Student: The target is an Rpn family recombination-promoting nuclease/putative transposase from Oscillatoriales, possibly just one domain of it.

Target sequence: MLNLLETIVLAKLPQMSRQELEAMFGVDDLRKTRFAQELKLEAKLETVPQLLKEGFSVEKIANILQLNVEQVLQFINTLN

Starting minibinder: SLEELIEKAAEELVEESGGDEDDLIERYYEIRWYFEFVVKFSGGSRETLRTLLRIARRIYRIALKKLRERQ

A model of the two together, with the target as the first chain:
């Protein structure tokens, strides 16, 4: 999987090299950094409006996204 | 080609998901997160990010179709 994603990225970001990408994501620390965790949370929350539109409950949405129900509710409150 | 990469990525996504649609959704968001992070790190444009996220969505939609066809 990762090699395919790298190839796709290099096609769209020609300023990057495969070595630079592998340095970013061959190190588990990037996945665990506070910054990476914040980006992952933001990406998960961006789907909440569409999942609500499809009729999923808040509890189901939280399970799908692996978030706390409170995190999902807090985000929903920001949409209002 | 890009289409071949997307198709192959969708096949690998299904294999990695183990036949579970909830796991497939989670792996799809991992791909989105990867593209978002790479674009931010590289200083890539919003247009490039939009293109990569569209590609991630295509991978997911194809993978979902493949998964459902196995059932």
């Amino acid at each position: 999987m990762l090699n395919l994603l790298e190839t796709i990225v290099l096609a769209k970001l020609p300023q990057m090299s495969r070595q630079e990408l592998e340095a970013m994501f061959g190190v588990d620390d990037l996945r665990k950094t506070r910054f990476a965790q914040e980006l992952k949370l933001e990406a998960k929350l961006e789907t909440v409006p569409q999942l609500l539109k499809e009729g999923f409950s808040v509890e189901k949405i939280a399970n799908i996204l692996q978030l706390n129900v409170e995190q999902v509710l807090q985000f929903i409150n920001t949409l209002n | 080609s890009l289409e071949e990469l997307i198709e192959k990525a969708a096949e690998e996504l299904v294999e990695e998901s183990g036949g579970d649609e909830d796991d497939l959704i989670e792996r799809y968001y991992e791909i989105r997160w990867y593209f978002e992070f790479v674009v931010k790190f590289s200083g890539g444009s919003r247009e490039t990010l939009r293109t990569l996220l569209r590609i991630a969505r295509r991978i997911y939609r194809i993978a979902l179709k493949k998964l459902r066809e196995r059932q």

Tutor: Every structure and binding outcome we discuss is a computer prediction rather than a measurement.

Student: The first variant makes the binder changes Leu5Phe and Lys40Trp. Leu5 rests against target Thr7 and Ile8, while Lys40 grazes target Leu39. Would this be a step backward?

Tutor: Yes, predicted binding worsens sharply, and no reliable complex emerges. Both new side chains are bulky aromatics, so crowding is plausible, but either could be responsible.

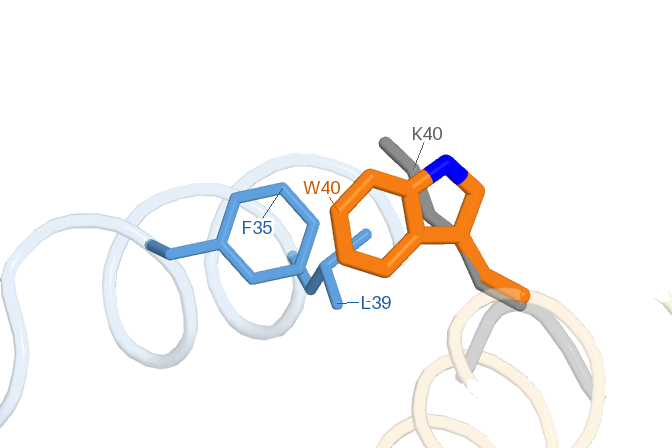
Lys40Trp on the starting pose near target Phe35 and Leu39, with the old side chain gray, the new one orange and target residues blue. In every panel, a dashed line is a polar contact in that particular model; the description keeps to bonds found in a majority of the models.

Student: What about Glu26Asp with Phe35Arg? Glu26 hydrogen-bonds to target Gln66, and the binder's Phe35 lies on target Leu5 and Val9. Does this variant bind more tightly than the starting design?

Tutor: No, far less tightly in the prediction, with no trustworthy pose. Arginine probably brings a charge into a greasy patch, and the shorter aspartate may not reach the glutamine.

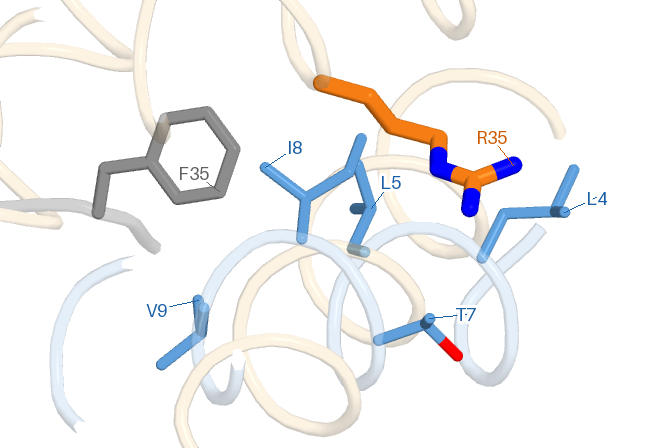
Phe35Arg on the starting pose, with target Leu5, Ile8 and Val9.

Student: Tyr29 touches target Thr47 and Leu65, and Phe37 nestles among target Met24, Phe25, Phe35 and Leu39. Do Tyr29Phe and Phe37Tyr leave affinity intact?

Tutor: Yes, predicted affinity is about the same, so the starting design stays. Phe29 keeps only target Leu65, and Tyr37 only target Phe25. Retaining the rings may be enough, though the contacts don't explain why the losses cost so little.

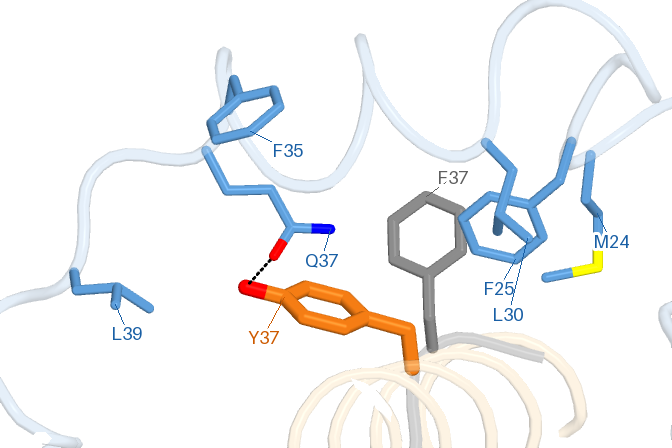
Phe37Tyr with target Met24, Phe25, Phe35 and Leu39.

Student: Leu13 contacts target Met1, and Leu52 leans on target Lys12. Do Leu13Glu and Leu52Ile weaken binding?

Tutor: Yes, they are predicted to, and the binder's placement becomes uncertain. Glutamate is a poor partner for a methionine side chain, while isoleucine branches near the backbone and may fit its helix less well. Either could contribute.

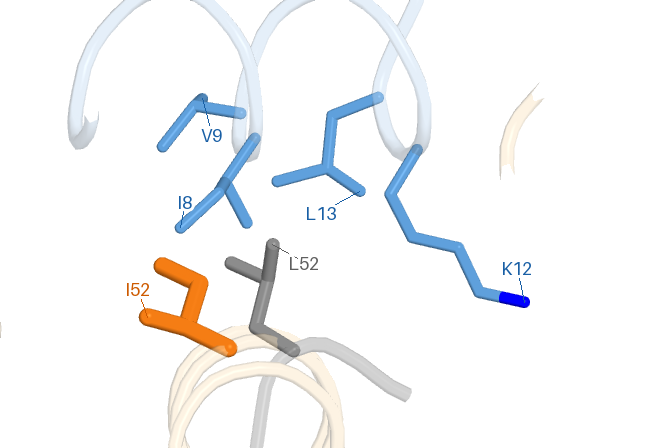
Leu52Ile with target Ile8, Val9, Lys12 and Leu13.

Student: The binder's Leu5 sits on target Thr7 and Ile8, and Ile55 also meets that Ile8. Would Leu5Val with Ile55Met be a step backward?

Tutor: No, the prediction is more like standing still, and neither is kept. Val5 holds the old contacts and adds target Leu4, while Met55 reaches target Lys12 as well as Ile8. This surface seems to accept several nonaromatic, hydrophobic shapes.

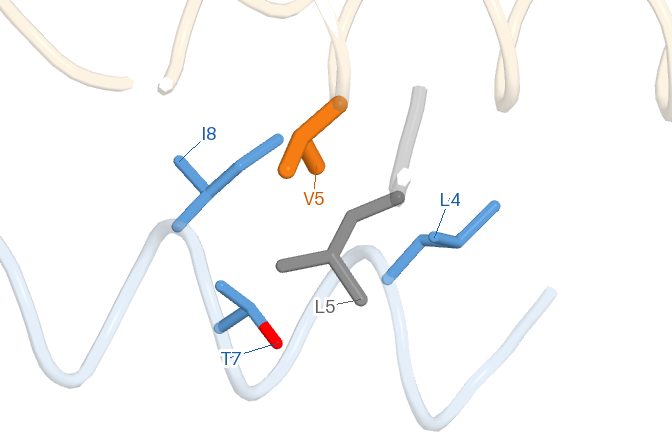
Leu5Val with target Leu4, Thr7 and Ile8.

Student: Glu16 only brushes target Met1, as Glu30 does target Lys40. With Glu16His and Glu30Ile, is binding tighter?

Tutor: No, it is expected to be weaker, and there is no dependable pose. Such faint contacts don't explain the drop.

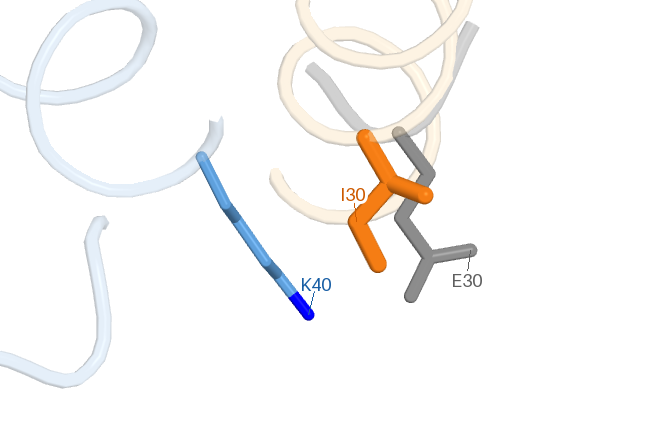
Glu30Ile on the starting pose, beside target Lys40.

Student: Ala9 touches target Met1, and Val38 tucks against target Leu21 and Phe25. Does affinity survive Ala9Ser and Val38Glu?

Tutor: No, computed affinity falls steeply, with no convincing complex. Burying a carboxylate against leucine and phenylalanine means stripping away its water, so Glu38 is the likelier cause, although serine also adds polarity.

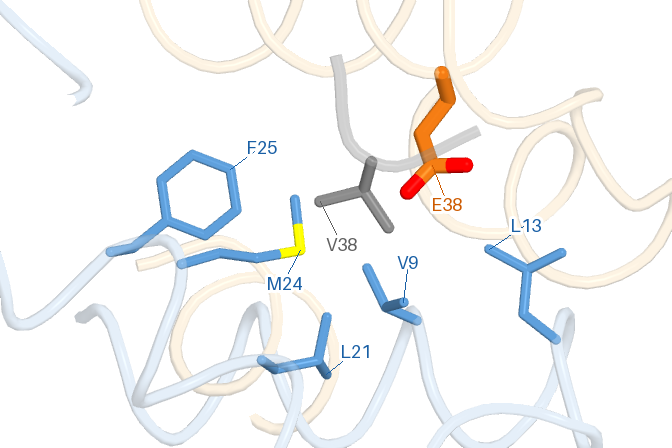
Val38Glu on the starting pose, with target Val9, Leu21, Met24 and Phe25.

Student: Trp33 hydrogen-bonds to the backbone of target Ala36 and also contacts target Leu39 and Lys40. Glu36 sits near a like charge, target Glu46. Do Trp33Met and Glu36Tyr weaken binding?

Tutor: No, modelled binding looks unaffected, and the starting design remains. Met33 still touches target Ala36 and Leu39 but loses the hydrogen bond, and Tyr36 settles on that same leucine. Relief of the repulsion may offset the loss of tryptophan.

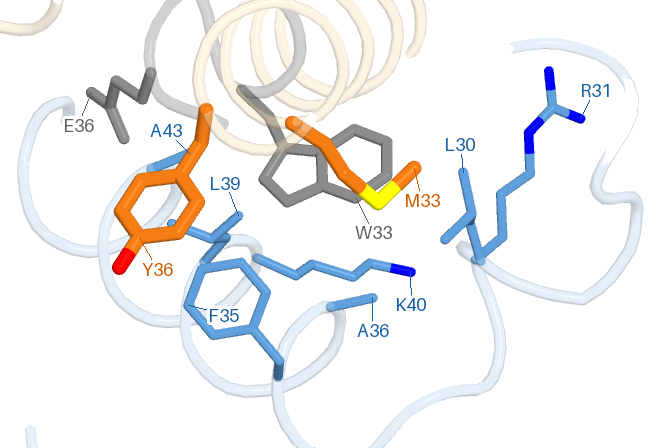
Trp33Met and Glu36Tyr with target Ala36, Leu39, Lys40 and Ala43.

Student: Phe41 lies against target Met24, and Ile55 against target Ile8. Would Phe41Tyr with Ile55Val set the binder back?

Tutor: No, predicted binding holds level, and neither is adopted. Each new residue keeps its partner, which suggests room for an extra hydroxyl at 41 and a smaller side chain at 55.

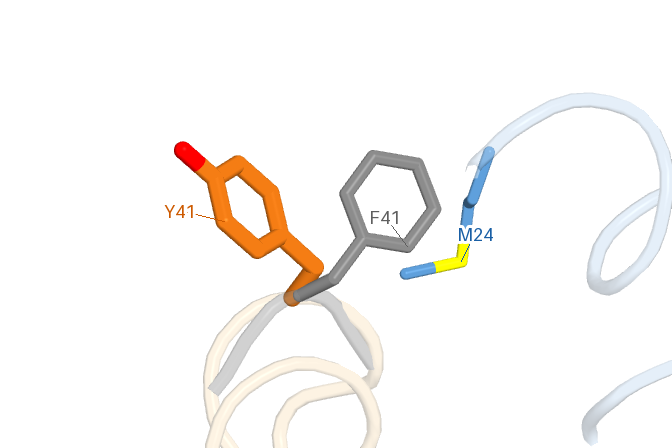
Phe41Tyr beside target Met24, with the old binder laid onto the new pose.

Student: The binder's Leu2 skims target Ile8 and Lys12, while Phe37 contacts target Met24, Phe25, Phe35 and Leu39. Do Leu2Val and Phe37Leu tighten binding?

Tutor: No, it is predicted to be about as tight, so the starting design stands. Val2 just grazes target Ala11, and Leu37 keeps all the old partners except target Met24. Position 37 apparently can manage without a ring.

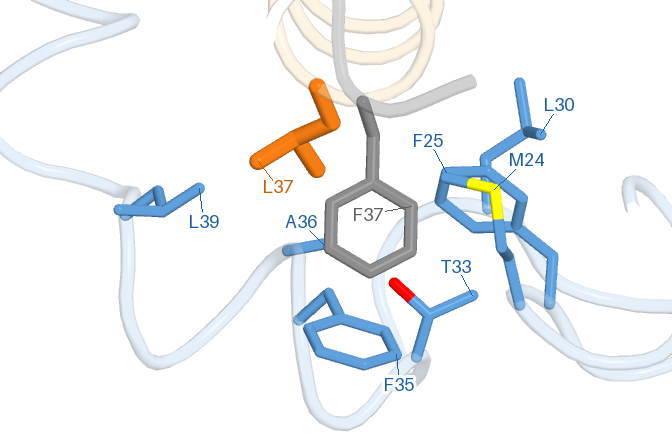
Phe37Leu with target Met24, Phe25, Phe35 and Leu39.

Student: Asp22 forms a salt bridge with target Lys60, and Tyr34 sits among target Leu2, Leu5, Val9 and Phe25. Do Asp22Glu and Tyr34Phe leave affinity intact?

Tutor: Predicted affinity actually increases greatly, making this the best design so far. Glu22 keeps the salt bridge and also lies against target Lys60 and Ile64. Phe34 stays with target Leu2, Leu5 and Phe25, trading Val9 for Glu6. Nearby, the binder's Ile25 gains target Leu51. The longer acid may reach more comfortably, and removing a hydroxyl probably suits an oily pocket, but the credit can't be divided.

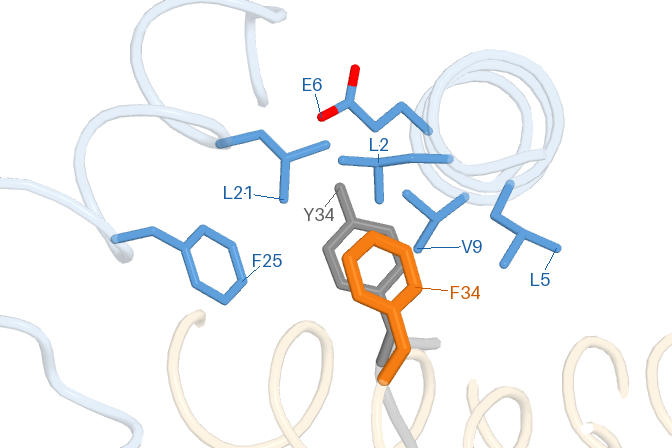
Tyr34Phe with target Leu2, Leu5, Glu6, Val9 and Phe25.

Student: On that new design, Glu12 touches target Met1 and Leu4 and hydrogen-bonds to the methionine's backbone. Glu36 is close to target Glu42 and Glu46. Do Glu12Arg and Glu36Lys weaken binding?

Tutor: No, they strengthen it in the prediction, and both are carried forward. Arg12 loses the hydrogen bond but keeps its neighbours. Lys36 forms salt bridges with both target glutamates and rests on target Leu39 and Ala43. Turning repulsion into attraction is the likeliest explanation, though Arg12 may help too.

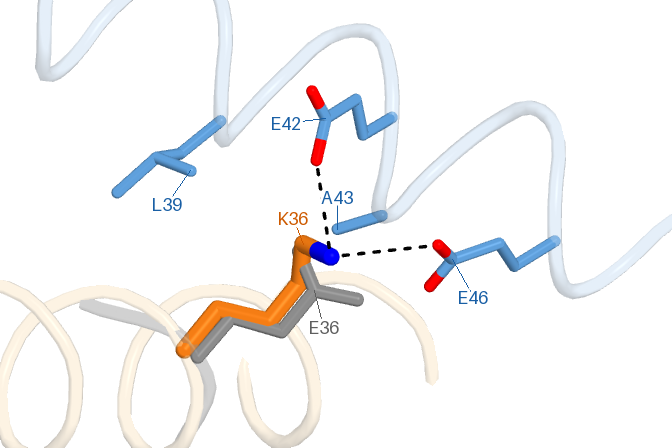
Glu36Lys with target Leu39, Glu42, Ala43 and Glu46.

Student: Trp33 now meets target Arg31, Leu39 and Lys40, still bonding to the backbone of target Ala36. Arg68 hardly reaches target Glu54. Would Trp33Gln with Arg68Trp be a step backward?

Tutor: Yes, a large one in the prediction, leaving no credible pose. Methionine was tolerated at 33 in another pairing, so losing hydrophobic bulk may matter more than losing that hydrogen bond. Trp68 could also be responsible.

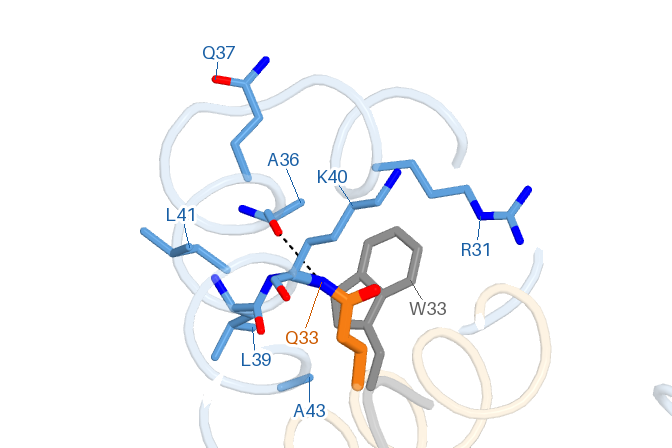
Trp33Gln with target Arg31, Ala36, Leu39 and Lys40.

Student: Phe34 currently contacts target Leu2, Leu5, Val9, Leu21 and Phe25. Phe37 contacts target Met24, Phe25, Leu30, Phe35, Ala36 and Leu39. Does a Phe34His, Phe37Tyr variant bind more tightly than the best design so far?

Tutor: No, it is modelled as binding less tightly. His34 retains only target Phe25, while Tyr37 keeps target Met24, Ala36 and Leu39. Since Tyr37 appeared earlier in a neutral variant, suspicion falls on the smaller, more polar histidine, though the surrounding design has changed since then.

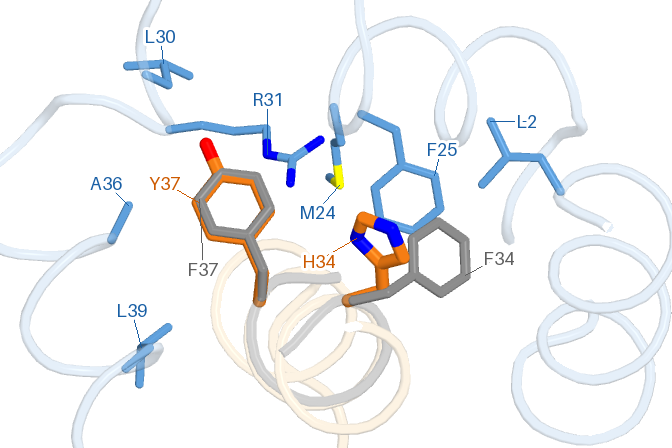
Phe34His and Phe37Tyr with target Leu2, Met24, Phe25, Ala36 and Leu39.

Student: The binder's Leu2 just brushes target Lys12, and Phe41 rests on target Met24 and Leu30. Do Leu2Met and Phe41Met leave affinity intact?

Tutor: Computed affinity rises, and this becomes the best design so far. Met2 reaches target Ile8, and Met41 keeps target Met24 while exchanging Leu30 for target Phe35. The binder's own Phe35 also picks up target Ile8. Flexible methionines may mould better to these hydrophobic edges, although neither change appears alone.

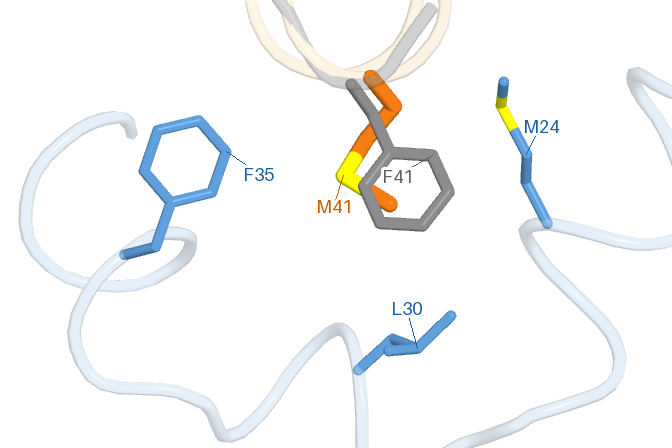
Phe41Met with target Met24, Leu30 and Phe35.

Student: Glu21 has only a glancing contact with target Phe56. Lys36 pairs with target Glu42 and Glu46 and touches target Leu39 and Ala43. Do Glu21Leu and Lys36Tyr weaken binding?

Tutor: Yes, predicted binding is much weaker. Leu21 merely skims target Leu51, while Tyr36 loses the salt bridges and lies on target Phe35. The binder's Phe37 also loses target Ala36 and Leu39. Tyrosine was tolerated when it replaced a repelled glutamate, but here it displaces an attracted lysine, which probably explains the difference. Leu21 may share the blame.

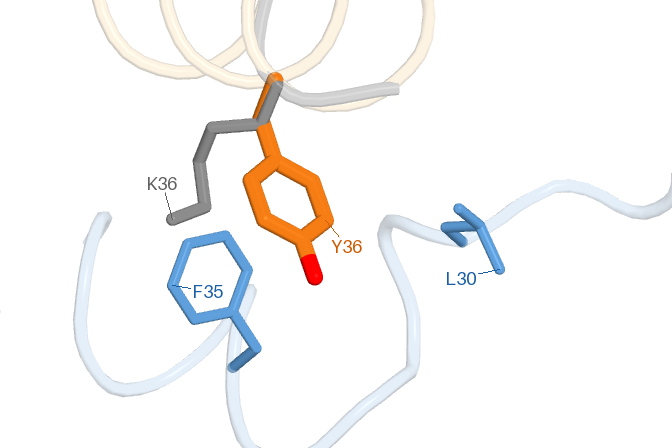
Lys36Tyr with target Leu30 and Phe35, with the old binder laid onto the new pose.

Student: Which design is best overall?

Tutor: The one carrying Leu2Met, Glu12Arg, Asp22Glu, Tyr34Phe, Glu36Lys and Phe41Met. It is predicted to bind far better than the starting design, with a confidently modelled interface.

Final sequence: SMEELIEKAAERLVEESGGDEEDLIERYYEIRWFFKFVVKMSGGSRETLRTLLRIARRIYRIALKKLRERQ

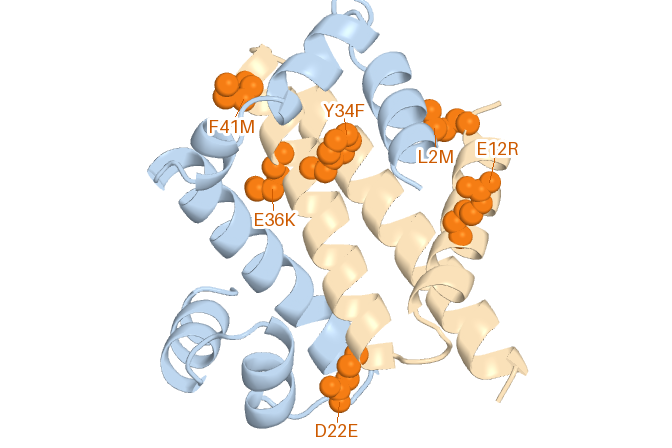
The whole final complex, with the target pale blue, the binder pale orange and side chains that differ from the start as orange spheres.

Student: So what does this target want from a binder?

Tutor: The predictions favor a hydrophobic core on the binder's second helix. Phe34, Phe35 and Val38 cover the patch formed by target Leu5, Val9, Leu21 and Phe25. Beside them, positions 33 and 37 suit sizeable hydrophobic residues against target Leu39, with some freedom of shape. The outer helices add nonpolar contacts from positions 5, 52 and 55 around target Ile8, and from 9 and 13 on target Met1. Methionines at 2 and 41 fit the edges.

Around that core, they favor complementary charges: lysine at binder position 36 for target Glu42 and Glu46, and glutamate at 22 for target Lys60. They disfavor an acid at 36, charges at 35 or 38, and histidine at 34 or glutamine at 33. Because the changes all come in pairs, each single-position preference remains an inference.